# Mutating an antibody against BolA

The target is BolA from Gammaproteobacteria, a small protein associated with cell shape and division. The site spans beta strands rich in acidic side chains and the neighboring helix near the C terminus. The binder is an antibody Fv, made of heavy chain (HC) and light chain (LC) variable domains. All structures and binding effects here are computed, and none has been tested experimentally.

Target sequence: MNKPEIAPIDHADITQRIVEQLPGAEVDVEGEDCNATVTVISDRFEGLASVKRQQMVLAGFADVLASGRLHALSVKPYTLAEWNERHTNLVQISL

Starting antibody: VH: QVQLQQSGPGLVKPSGTLSLTCAVSGATINIYDYLSWVRQSPGRGLEWIGGINLLGNANYSPSLKSRVTMSVDQPKNQFSLHLTSVTAADTAVYYCARRRITRDYWGQGTLVTVSS VL: DIQLTQSPSSLSVSVGDRVTITCRASQAIEDLLAWYQQKPGKAPKLLLYAASSLKSGVPSRFSGSGSGTDFTLTISSLQPEDFATYYCQHDSYLWFFGGGTKVEIK

Backbone model:
């Protein structure tokens, strides 16, 4: 376990940055040290391809990626409907 | 810190109803939570009973669904299991569980014995 | 309904051994597969989700692989605290569990 002089980004800061980019998002952070995986639920992803969704999340992390406070961020992006269909068996009625 | 505290009787007569409640502290149940009950007979594996959320239908294990109901009491921040017409085969340790995305929390377990 | 078949059902192993446990789903389930560890008298503990993603605080000697129907949990060098029963779980709205794999000291 290497401990550079620069402290790893904490999970609360990761969450805060994502919510600033995607207000109202539900965010879950896992990982150790400078590596993290985030699951992000936001309806702002509607109609967007996975790569665009990941870019939207990563946009808020350029400084910490450059400084080494974060080495890698894996992003699992969902809309609420996508999440619910797989994990809670909810069908959202279209208006 | 999130905790799940189970309550309910540990002894139920055959043909009666098993009833358990799981109280959540340290977090409020919301639309992102999936709330499950799982049981484990002595010396056996885990058996999922059912799951429920605030916004939708309960999902029940096909082998149990004719006898099981679940509910959420959002004002009390609790969810409950009812299993009817119990027999000795329903003797098990019962766990409640809360999954919010990858955040996984389990109750302490309640041994329920079905006996005269 | 999805059935999960774990193998083996038990292992007798020594500290330092590499442990491999497999889980086969009766239908393709994408990466919706979790792994749990359970010690006697305790609730199950989630180790991995989405087939290969480690929960925070889970040691890096644990790894998962697979997608579709065939999944593997690996412990690269078993430690004394790893003696437990392991379950795979279809991690969707139907939480079907595998039959479990008991990892015991040789």
């Amino acid at each position: 376990m290497n401990k550079p002089e620069i402290a790893p980004i904490d999970h609360a800061d990761i969450t805060q940055r994502i919510v600033e980019q995607l207000p109202g998002a539900e965010v879950d952070v896992e990982g150790e040290d400078c590596n993290a995986t985030v699951t992000v639920i936001s309806d702002r992803f509607e109609g967007l391809a996975s790569v665009k969704r990941q870019q939207m999340v990563l946009a808020g992390f350029a400084d910490v990626l450059a400084s080494g406070r974060l080495h890698a961020l894996s992003v699992k992006p969902y809309t609420l409907a996508e999440w619910n269909e797989r994990h809670t068996n909810l069908v959202q009625i279209s208006l | 810190q999130v905790q799940l505290q189970q309550s309910g009787p540990g002894l139920v007569k055959p043909s009666g109803t098993l009833s358990l409640t799981c109280a959540v502290s340290g977090a409020t149940i919301n639309i992102y939570d999936y709330l499950s009950w799982v049981r484990q007979s002595p010396g056996r594996g885990l058996e999922w009973i059912g799951g429920i959320n605030l916004l939708g239908n309960a999902n029940y294990s096909p082998s149990l669904k004719s006898r099981v109901t679940m509910s959420v009491d959002q004002p009390k921040n609790q969810f409950s299991l009812h299993l009817t017409s119990v027999t000795a085969a329903d003797t098990a340790v019962y766990y409640c569980a809360r999954r919010r995305i990858t955040r996984d929390y389990w109750g302490q377990g309640t041994l329920v014995t079905v006996s005269s | 309904d999805i059935q999960l078949t774990q193998s083996p059902s038990s292992l007798s192993v020594s500290v330092g051994d590499r442990v491999t446990i497999t889980c086969r789903a009766s239908q393709a389930i994408e990466d919706l597969l979790a792994w749990y560890q359970q010690k006697p008298g305790k609730a199950p503990k989630l180790l991995l989700y989405a087939a290969s993603s480690l929960k925070s605080g889970v040691p890096s000697r644990f790894s998962g692989s697979g997608s579709g129907t065939d999944f593997t949990l690996t412990i690269s060098s078993l430690q004394p605290e790893d003696f437990a029963t392991y379950y795979c779980q279809h991690d969707s709205y139907l939480w079907f569990f595998g039959g479990g794999t008991k990892v015991e000291i040789k």

Numbering runs sequentially along each chain, and residues without an HC or LC label belong to BolA. Each variant is built from, and compared with, the best design so far: the incumbent.

## HC tyrosine 34 to leucine, HC isoleucine 101 to alanine, LC aspartate 31 to isoleucine

With these mutations, binding is predicted to be strongly disfavored. In the starting antibody, HC Ile101 in the CDR-H3 loop rests against Glu26, Asp28, Thr39, Ile41 and Trp83. HC Tyr34 touches Thr88, and LC Asp31 forms a salt bridge with Arg86. The variant has no reliable modeled position, plausibly because it sheds both packing surface and a charge pair.

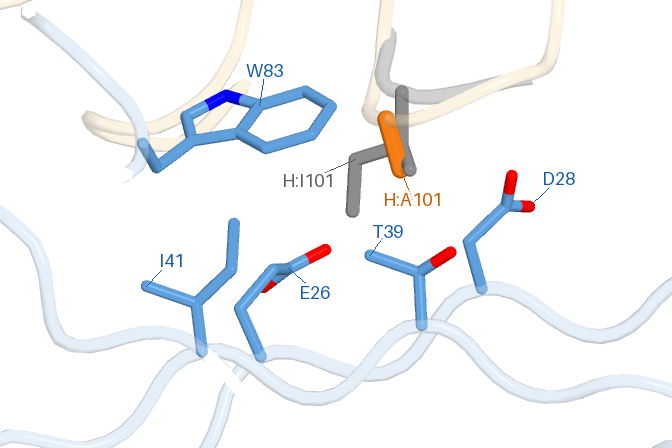
HC isoleucine 101 to alanine, with the old side chain gray, the new one orange, and BolA's Glu26, Asp28, Thr39, Ile41 and Trp83 blue. In every panel, a dashed line is a polar contact in that particular model; the text counts only contacts that most of the models share.

## HC tyrosine 32 to histidine, HC isoleucine 101 to valine, LC tyrosine 93 to glutamine

This variant is modeled as a much weaker binder, with no clear placement on BolA. In the incumbent, HC Tyr32 in CDR-H1 covers Glu26, Ile41 and Leu80, while LC Tyr93 in CDR-L3 lies along His87, Thr88 and Asn89. Every replacement is smaller, so packing may loosen in several places at once.

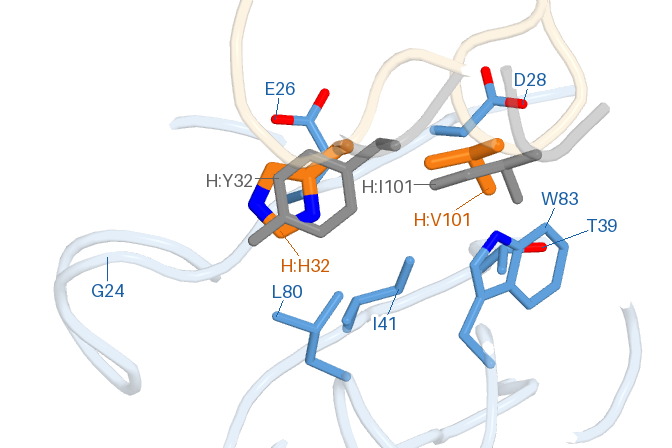
HC isoleucine 101 to valine and HC tyrosine 32 to histidine, near Glu26, Ile41, Leu80 and Trp83.

## HC asparagine 53 to aspartate, HC isoleucine 101 to methionine, LC leucine 32 to isoleucine

These mutations are expected to weaken binding. Flexible HC Met101 keeps the isoleucine's partners and adds Val27. However, HC Asp53 in CDR-H2 loses the hydrogen bond to Thr88, and LC Ile32 in CDR-L1 only grazes Arg86, where leucine packs. The antibody also shifts and loses packing against Glu30, suggesting that even conservative swaps can disturb the fit.

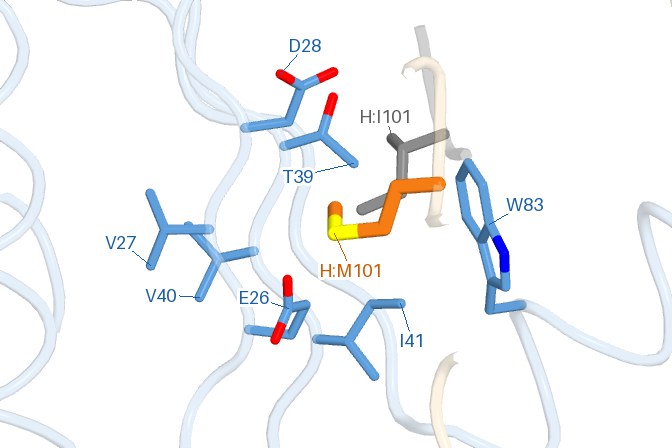
HC isoleucine 101 to methionine, beside Val27, Asp28, Ile41 and Trp83.

## LC alanine 50 to arginine, LC serine 56 to threonine, LC aspartate 91 to asparagine

Here the predicted interaction is heavily disfavored. In the incumbent, LC Ser56 in CDR-L2 hydrogen bonds to Glu30 and the Gly31 backbone, while LC Ala50 and LC Asp91 merely brush Lys76 and His87, respectively. Added bulk could crowd CDR-L2, but no dependable structure emerges to show the cause.

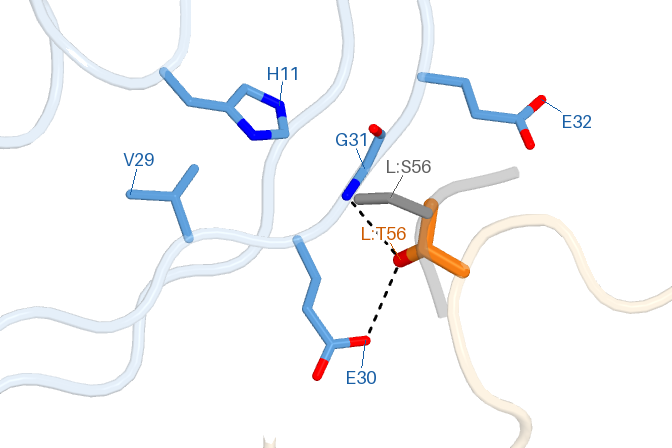
LC serine 56 to threonine, beside Glu30, Gly31 and Glu32.

## HC tyrosine 34 to lysine, HC arginine 103 to leucine, LC tyrosine 93 to histidine

The variant is computed to be a far weaker binder, and its contacts are uncertain. HC Arg103 in CDR-H3 forms salt bridges with Glu26 and Asp28, which leucine cannot do. Replacing the tyrosines that meet Thr88 may add to the cost.

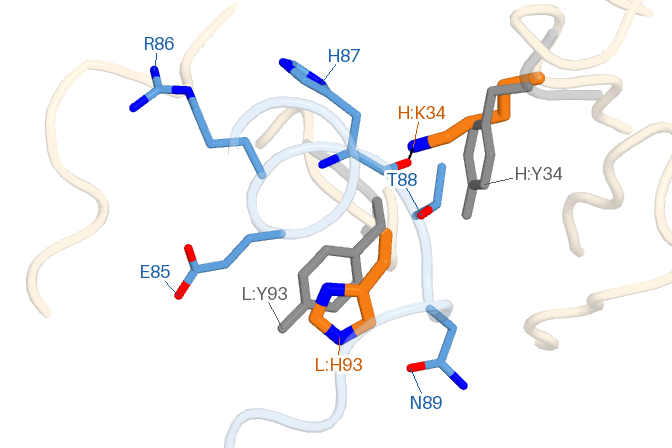
LC tyrosine 93 to histidine and HC tyrosine 34 to lysine, around His87, Thr88 and Asn89.

## HC leucine 55 to tyrosine, HC arginine 103 to leucine, LC serine 92 to glutamate

This combination is expected to weaken binding sharply, and it yields no convincing complex. The charge facing Glu26 and Asp28 disappears again. Larger side chains also replace HC Leu55, which leans on Leu90, and LC Ser92, which skims Arg86 and His87. Lost attraction and crowding are both possible causes.

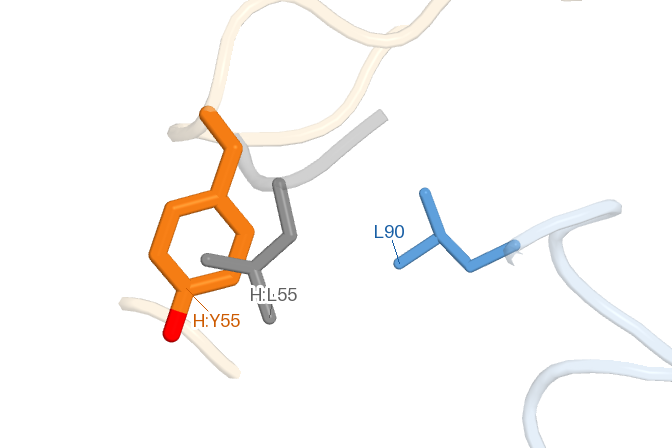
HC leucine 55 to tyrosine near Leu90, with the variant overlaid on the incumbent's pose.

## HC tyrosine 32 to asparagine, HC asparagine 53 to isoleucine, LC leucine 32 to tyrosine

The prediction strongly disfavors this variant and leaves its position unresolved. HC Asn32 lacks the ring that covers Ile41 and Leu80, and the HC Ile53 side chain cannot hydrogen bond to Thr88. LC Tyr32 puts a larger group where leucine meets Arg86. Any of these could contribute.

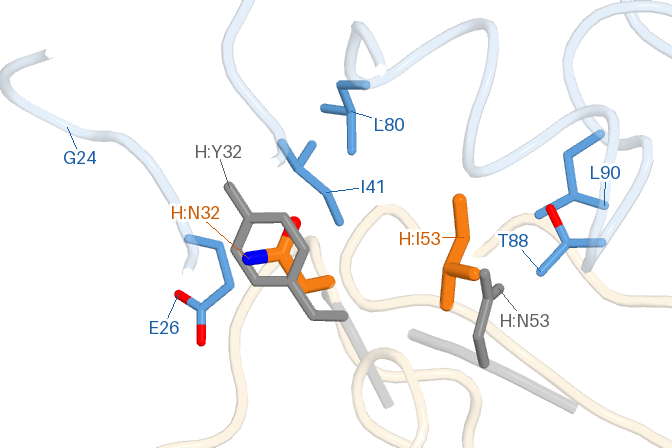
HC tyrosine 32 to asparagine and HC asparagine 53 to isoleucine, with Glu26, Ile41, Leu80 and Thr88.

## HC isoleucine 101 to phenylalanine, LC leucine 32 to glutamate, LC lysine 55 to tyrosine

Against the incumbent, this is predicted to be much the weaker binder, with no settled orientation. Phenylalanine may be too bulky for the isoleucine's place by Ile41 and Trp83. The variant also gives up the salt bridge from LC Lys55 to Glu30 and the nonpolar side chain against Arg86.

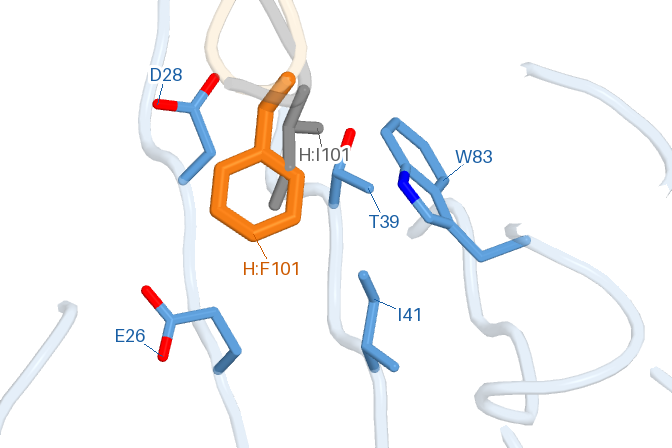
HC isoleucine 101 to phenylalanine, among Thr39, Ile41 and Trp83.

## HC asparagine 57 to lysine, HC isoleucine 101 to glycine, LC tyrosine 93 to glutamate

These mutations are expected to weaken binding greatly, and the antibody cannot be placed reliably. HC Asn57 has only glancing contact with Thr88 and Leu90. The likelier costs are HC Gly101, which has no side chain to lay across the strands, and the loss of the aromatic ring along His87 to Asn89.

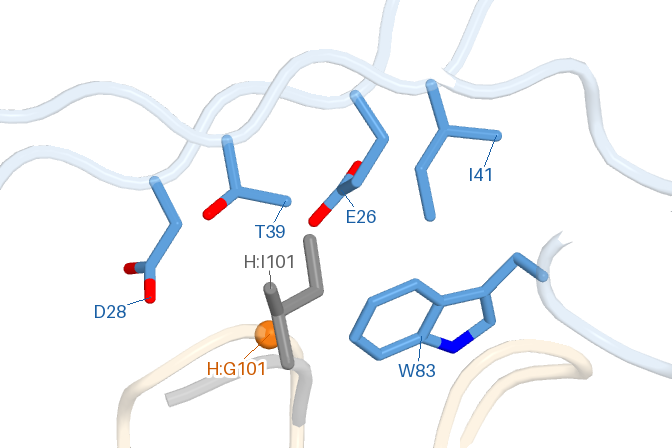
HC isoleucine 101 to glycine near Thr39, Ile41 and Trp83, with the variant overlaid on the incumbent's pose.

## HC alanine 58 to threonine, HC asparagine 59 to glutamate, LC serine 92 to alanine

With these mutations, binding is predicted to be strongly favored. LC Ala92 in CDR-L3 sits against His87, which serine hardly reaches, perhaps because a small nonpolar group fits the ring better. HC position 58 has no stable contact before or after, and HC Glu59 loses the hydrogen bond to Asn89.

Nearby, HC Asn53 moves its hydrogen bond from Thr88 to Asn84, HC Leu55 gains packing against Leu80 and Asn84, and HC Tyr34 leaves Thr88. A better fit along the helix may explain the gain, though no single mutation can be credited. All three carry forward in the new incumbent.

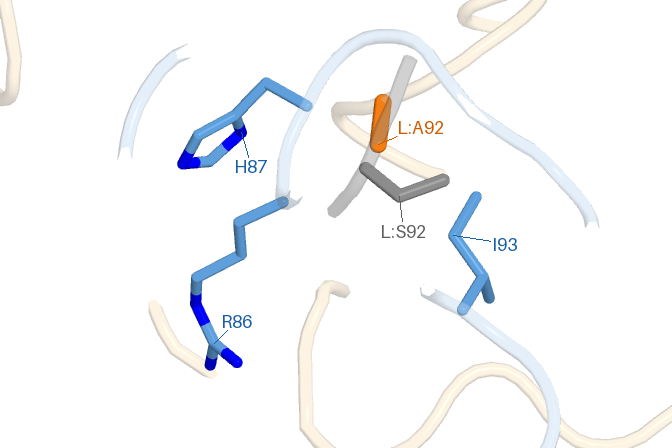
LC serine 92 to alanine, beside BolA's Arg86, His87 and Ile93.

## HC threonine 102 to valine, LC leucine 54 to phenylalanine, LC serine 56 to aspartate

Built from the new incumbent, this variant is modeled as a far weaker binder. HC Val102 still touches Asp28 but loses threonine's hydrogen bonds to Asp28 and Glu30. LC Asp56 keeps the bond to the Gly31 backbone, yet puts a negative charge by Glu30, probably replacing hydrogen bonding with repulsion. LC position 54 remains marginal to the interface.

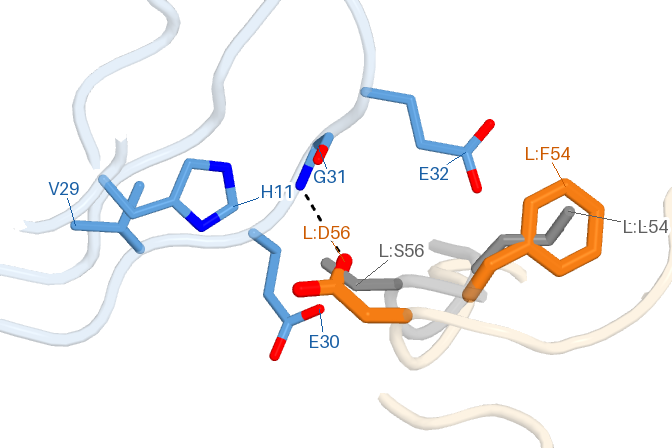
LC serine 56 to aspartate and LC leucine 54 to phenylalanine, near Glu30, Gly31 and Glu32.

## HC asparagine 53 to threonine, HC arginine 100 to tyrosine, LC glutamate 30 to methionine

This set is expected to weaken binding substantially. HC Thr53 drops the hydrogen bond to Asn84, and HC Tyr100 trades a salt bridge with Glu26 for a hydrogen bond and packing. LC Met30 gives up a salt bridge with Arg86 and only brushes Leu90. HC Leu55 and HC Thr102 lose contacts too, so the damage may be cumulative.

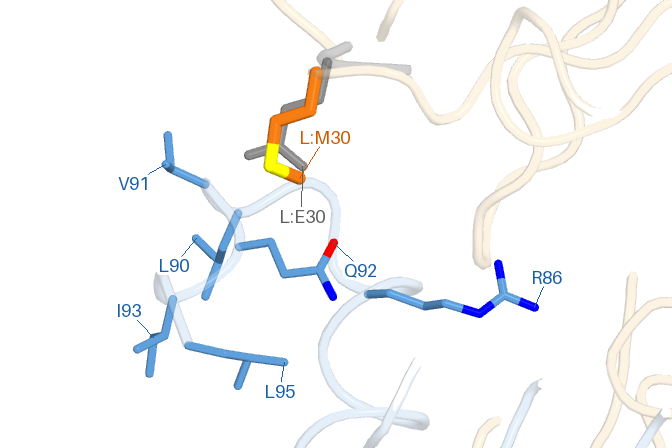
LC glutamate 30 to methionine, near Arg86 and Leu90.

## HC tyrosine 32 to phenylalanine, HC arginine 100 to tyrosine, LC leucine 32 to lysine

The computed interaction is strongly disfavored here. The antibody shifts, and HC Phe32 spreads across the strands to Trp83. Meanwhile, HC Tyr100 loses Glu26, HC Ile101 leaves Ile41, and HC Thr102 no longer hydrogen bonds to Asp28. LC Lys32 loses contact with Arg86, possibly through charge repulsion. Broader CDR-H1 contact apparently cannot offset these losses.

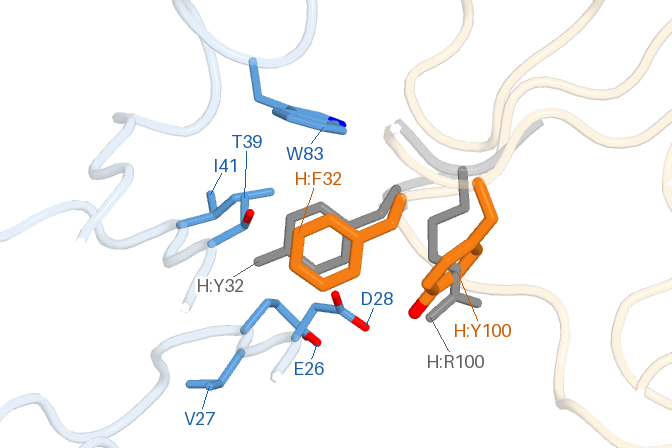
HC tyrosine 32 to phenylalanine and HC arginine 100 to tyrosine near Glu26, Asp28 and Trp83, with the incumbent overlaid on the new pose.

## LC leucine 32 to aspartate, LC serine 53 to tryptophan, LC tyrosine 93 to phenylalanine

This variant is predicted to be a much weaker binder. LC Asp32 exchanges packing against Arg86 for a salt bridge, while LC Trp53, like serine, only skims the surface around Lys76. LC Phe93 still lies against Asn89 and Leu90, but backbone hydrogen bonds from LC positions 91 and 93 to His87 disappear. The new charge pair may not repay the lost packing and bonds.

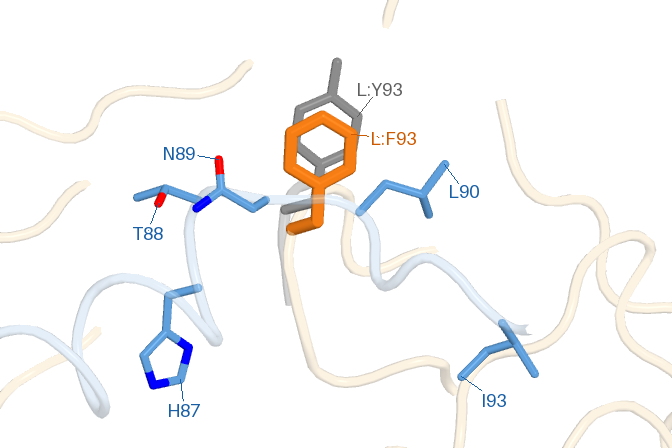
LC tyrosine 93 to phenylalanine, along His87, Thr88, Asn89 and Leu90.

## HC arginine 100 to histidine, HC arginine 103 to lysine, LC tyrosine 93 to isoleucine

These mutations are expected to improve binding. HC His100 holds Glu26 with a hydrogen bond in place of a salt bridge. HC Lys103 pairs with Asp28 and Glu30, where arginine pairs with Glu26 and Asp28, and it also bonds to the Val29 backbone. LC Ile93 keeps the backbone bond to His87 and moves its packing to Thr88.

Better placement of the positive charge may outweigh the loss of the LC Glu30 salt bridge to Arg86 and the LC Asp91 bond to His87, although the mutations' effects cannot be separated. This variant becomes the incumbent.

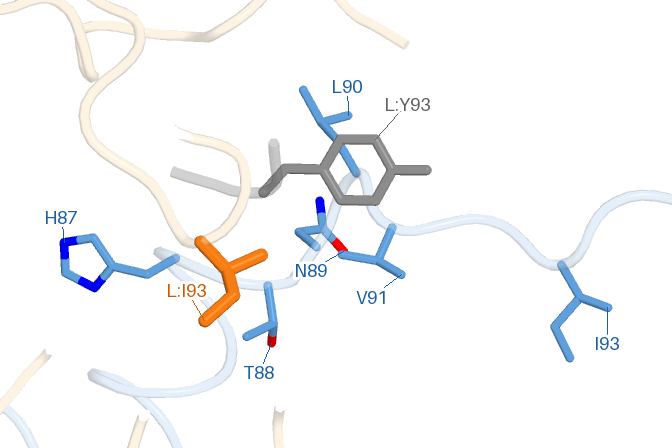
LC tyrosine 93 to isoleucine, along His87, Thr88, Asn89 and Leu90.

## LC aspartate 31 to proline, LC leucine 32 to threonine, LC serine 56 to arginine

Binding is predicted to be heavily disfavored in this variant. The CDR-L1 mutations remove both the salt bridge and the packing at Arg86. Long LC Arg56 reaches His11 and Glu32 but abandons serine's bonds to Glu30 and Gly31. The antibody shifts and HC Thr102 loses hydrogen bonds, suggesting that extra positive charge is no substitute for a close fit.

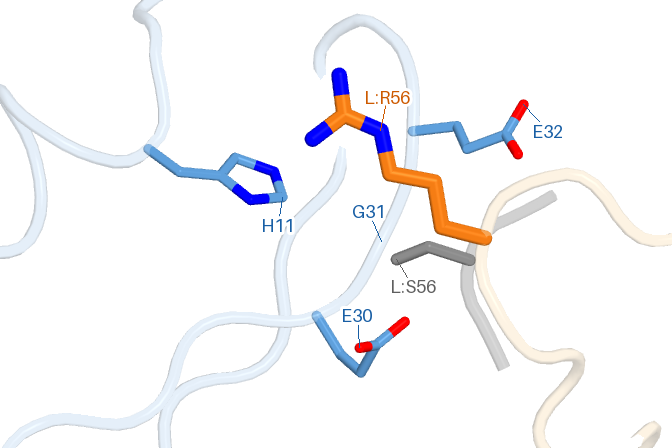
LC serine 56 to arginine, with His11, Glu30, Gly31 and Glu32.

## HC asparagine 57 to aspartate, HC glutamate 59 to leucine, LC alanine 92 to histidine

Compared with the incumbent, this is modeled as the weaker binder. LC His92 adds a bond to the His87 backbone and packing against Thr88 and Leu90, while HC position 59 still has no stable partner. However, HC Asp57 loses asparagine's hydrogen bond to Asn84, HC Asn53 also releases Asn84, and HC Leu55 leaves Leu80. The CDR-H2 losses seem to outweigh the gains.

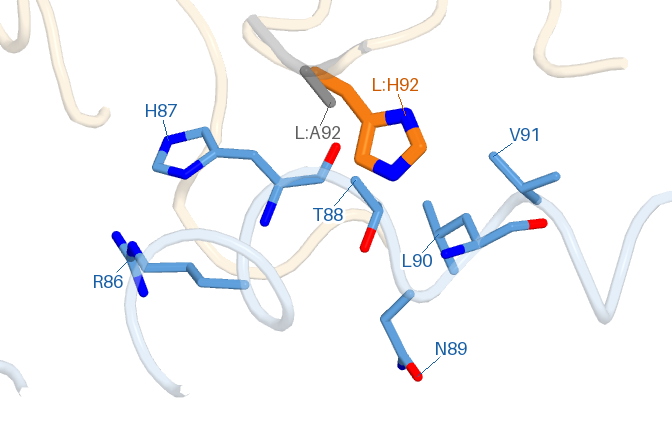
LC alanine 92 to histidine, beside His87, Thr88 and Leu90.

## The resulting antibody

The best design combines HC alanine 58 to threonine, HC asparagine 59 to glutamate and LC serine 92 to alanine with HC arginine 100 to histidine, HC arginine 103 to lysine and LC tyrosine 93 to isoleucine. It is predicted to bind far better than the starting antibody, and its interface is modeled with confidence.

Final antibody: VH: QVQLQQSGPGLVKPSGTLSLTCAVSGATINIYDYLSWVRQSPGRGLEWIGGINLLGNTEYSPSLKSRVTMSVDQPKNQFSLHLTSVTAADTAVYYCARRHITKDYWGQGTLVTVSS VL: DIQLTQSPSSLSVSVGDRVTITCRASQAIEDLLAWYQQKPGKAPKLLLYAASSLKSGVPSRFSGSGSGTDFTLTISSLQPEDFATYYCQHDAILWFFGGGTKVEIK

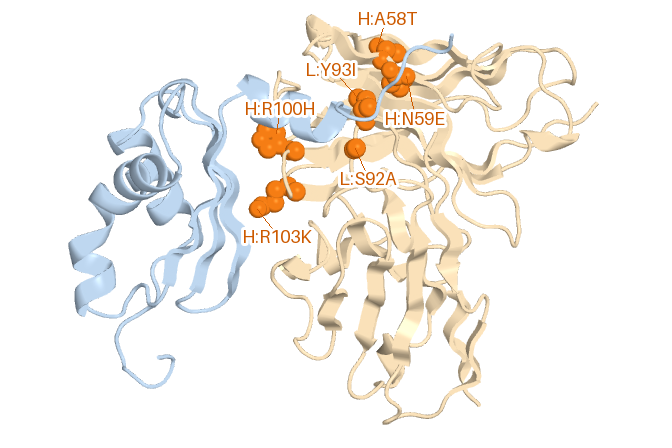
The final complex, with BolA pale blue, the antibody pale orange, and side chains that differ from the start as orange spheres.

## What BolA wants from a binder

Because mutations come in groups, preferences at single positions are inferences. Along the acidic strands, the predictions favor a positive charge at HC 103, a hydrogen bond partner for Glu26 such as HC His100, and the small hydroxyl side chains of HC Thr102 and LC Ser56. LC Lys55 supplies another charge at Glu30. HC Ile101 and HC Tyr32 cover the nonpolar patch of Ile41, Leu80 and Trp83, and every variant replacing either fares worse.

Along the helix, the predictions favor amides at HC 53 and HC 57 for Asn84, with HC Leu55 against Leu80. LC Asp31 and LC Leu32 give Arg86 a countercharge and a nonpolar surface, while LC Ala92 and LC Ile93 fit against His87 and Thr88.

The predictions argue against removing the charge at HC 103, placing an acid beside Glu30, or resizing HC Ile101. Above all, they discourage gaining new contacts at the expense of the hydrogen bonds to Asp28, Glu30 and Asn84.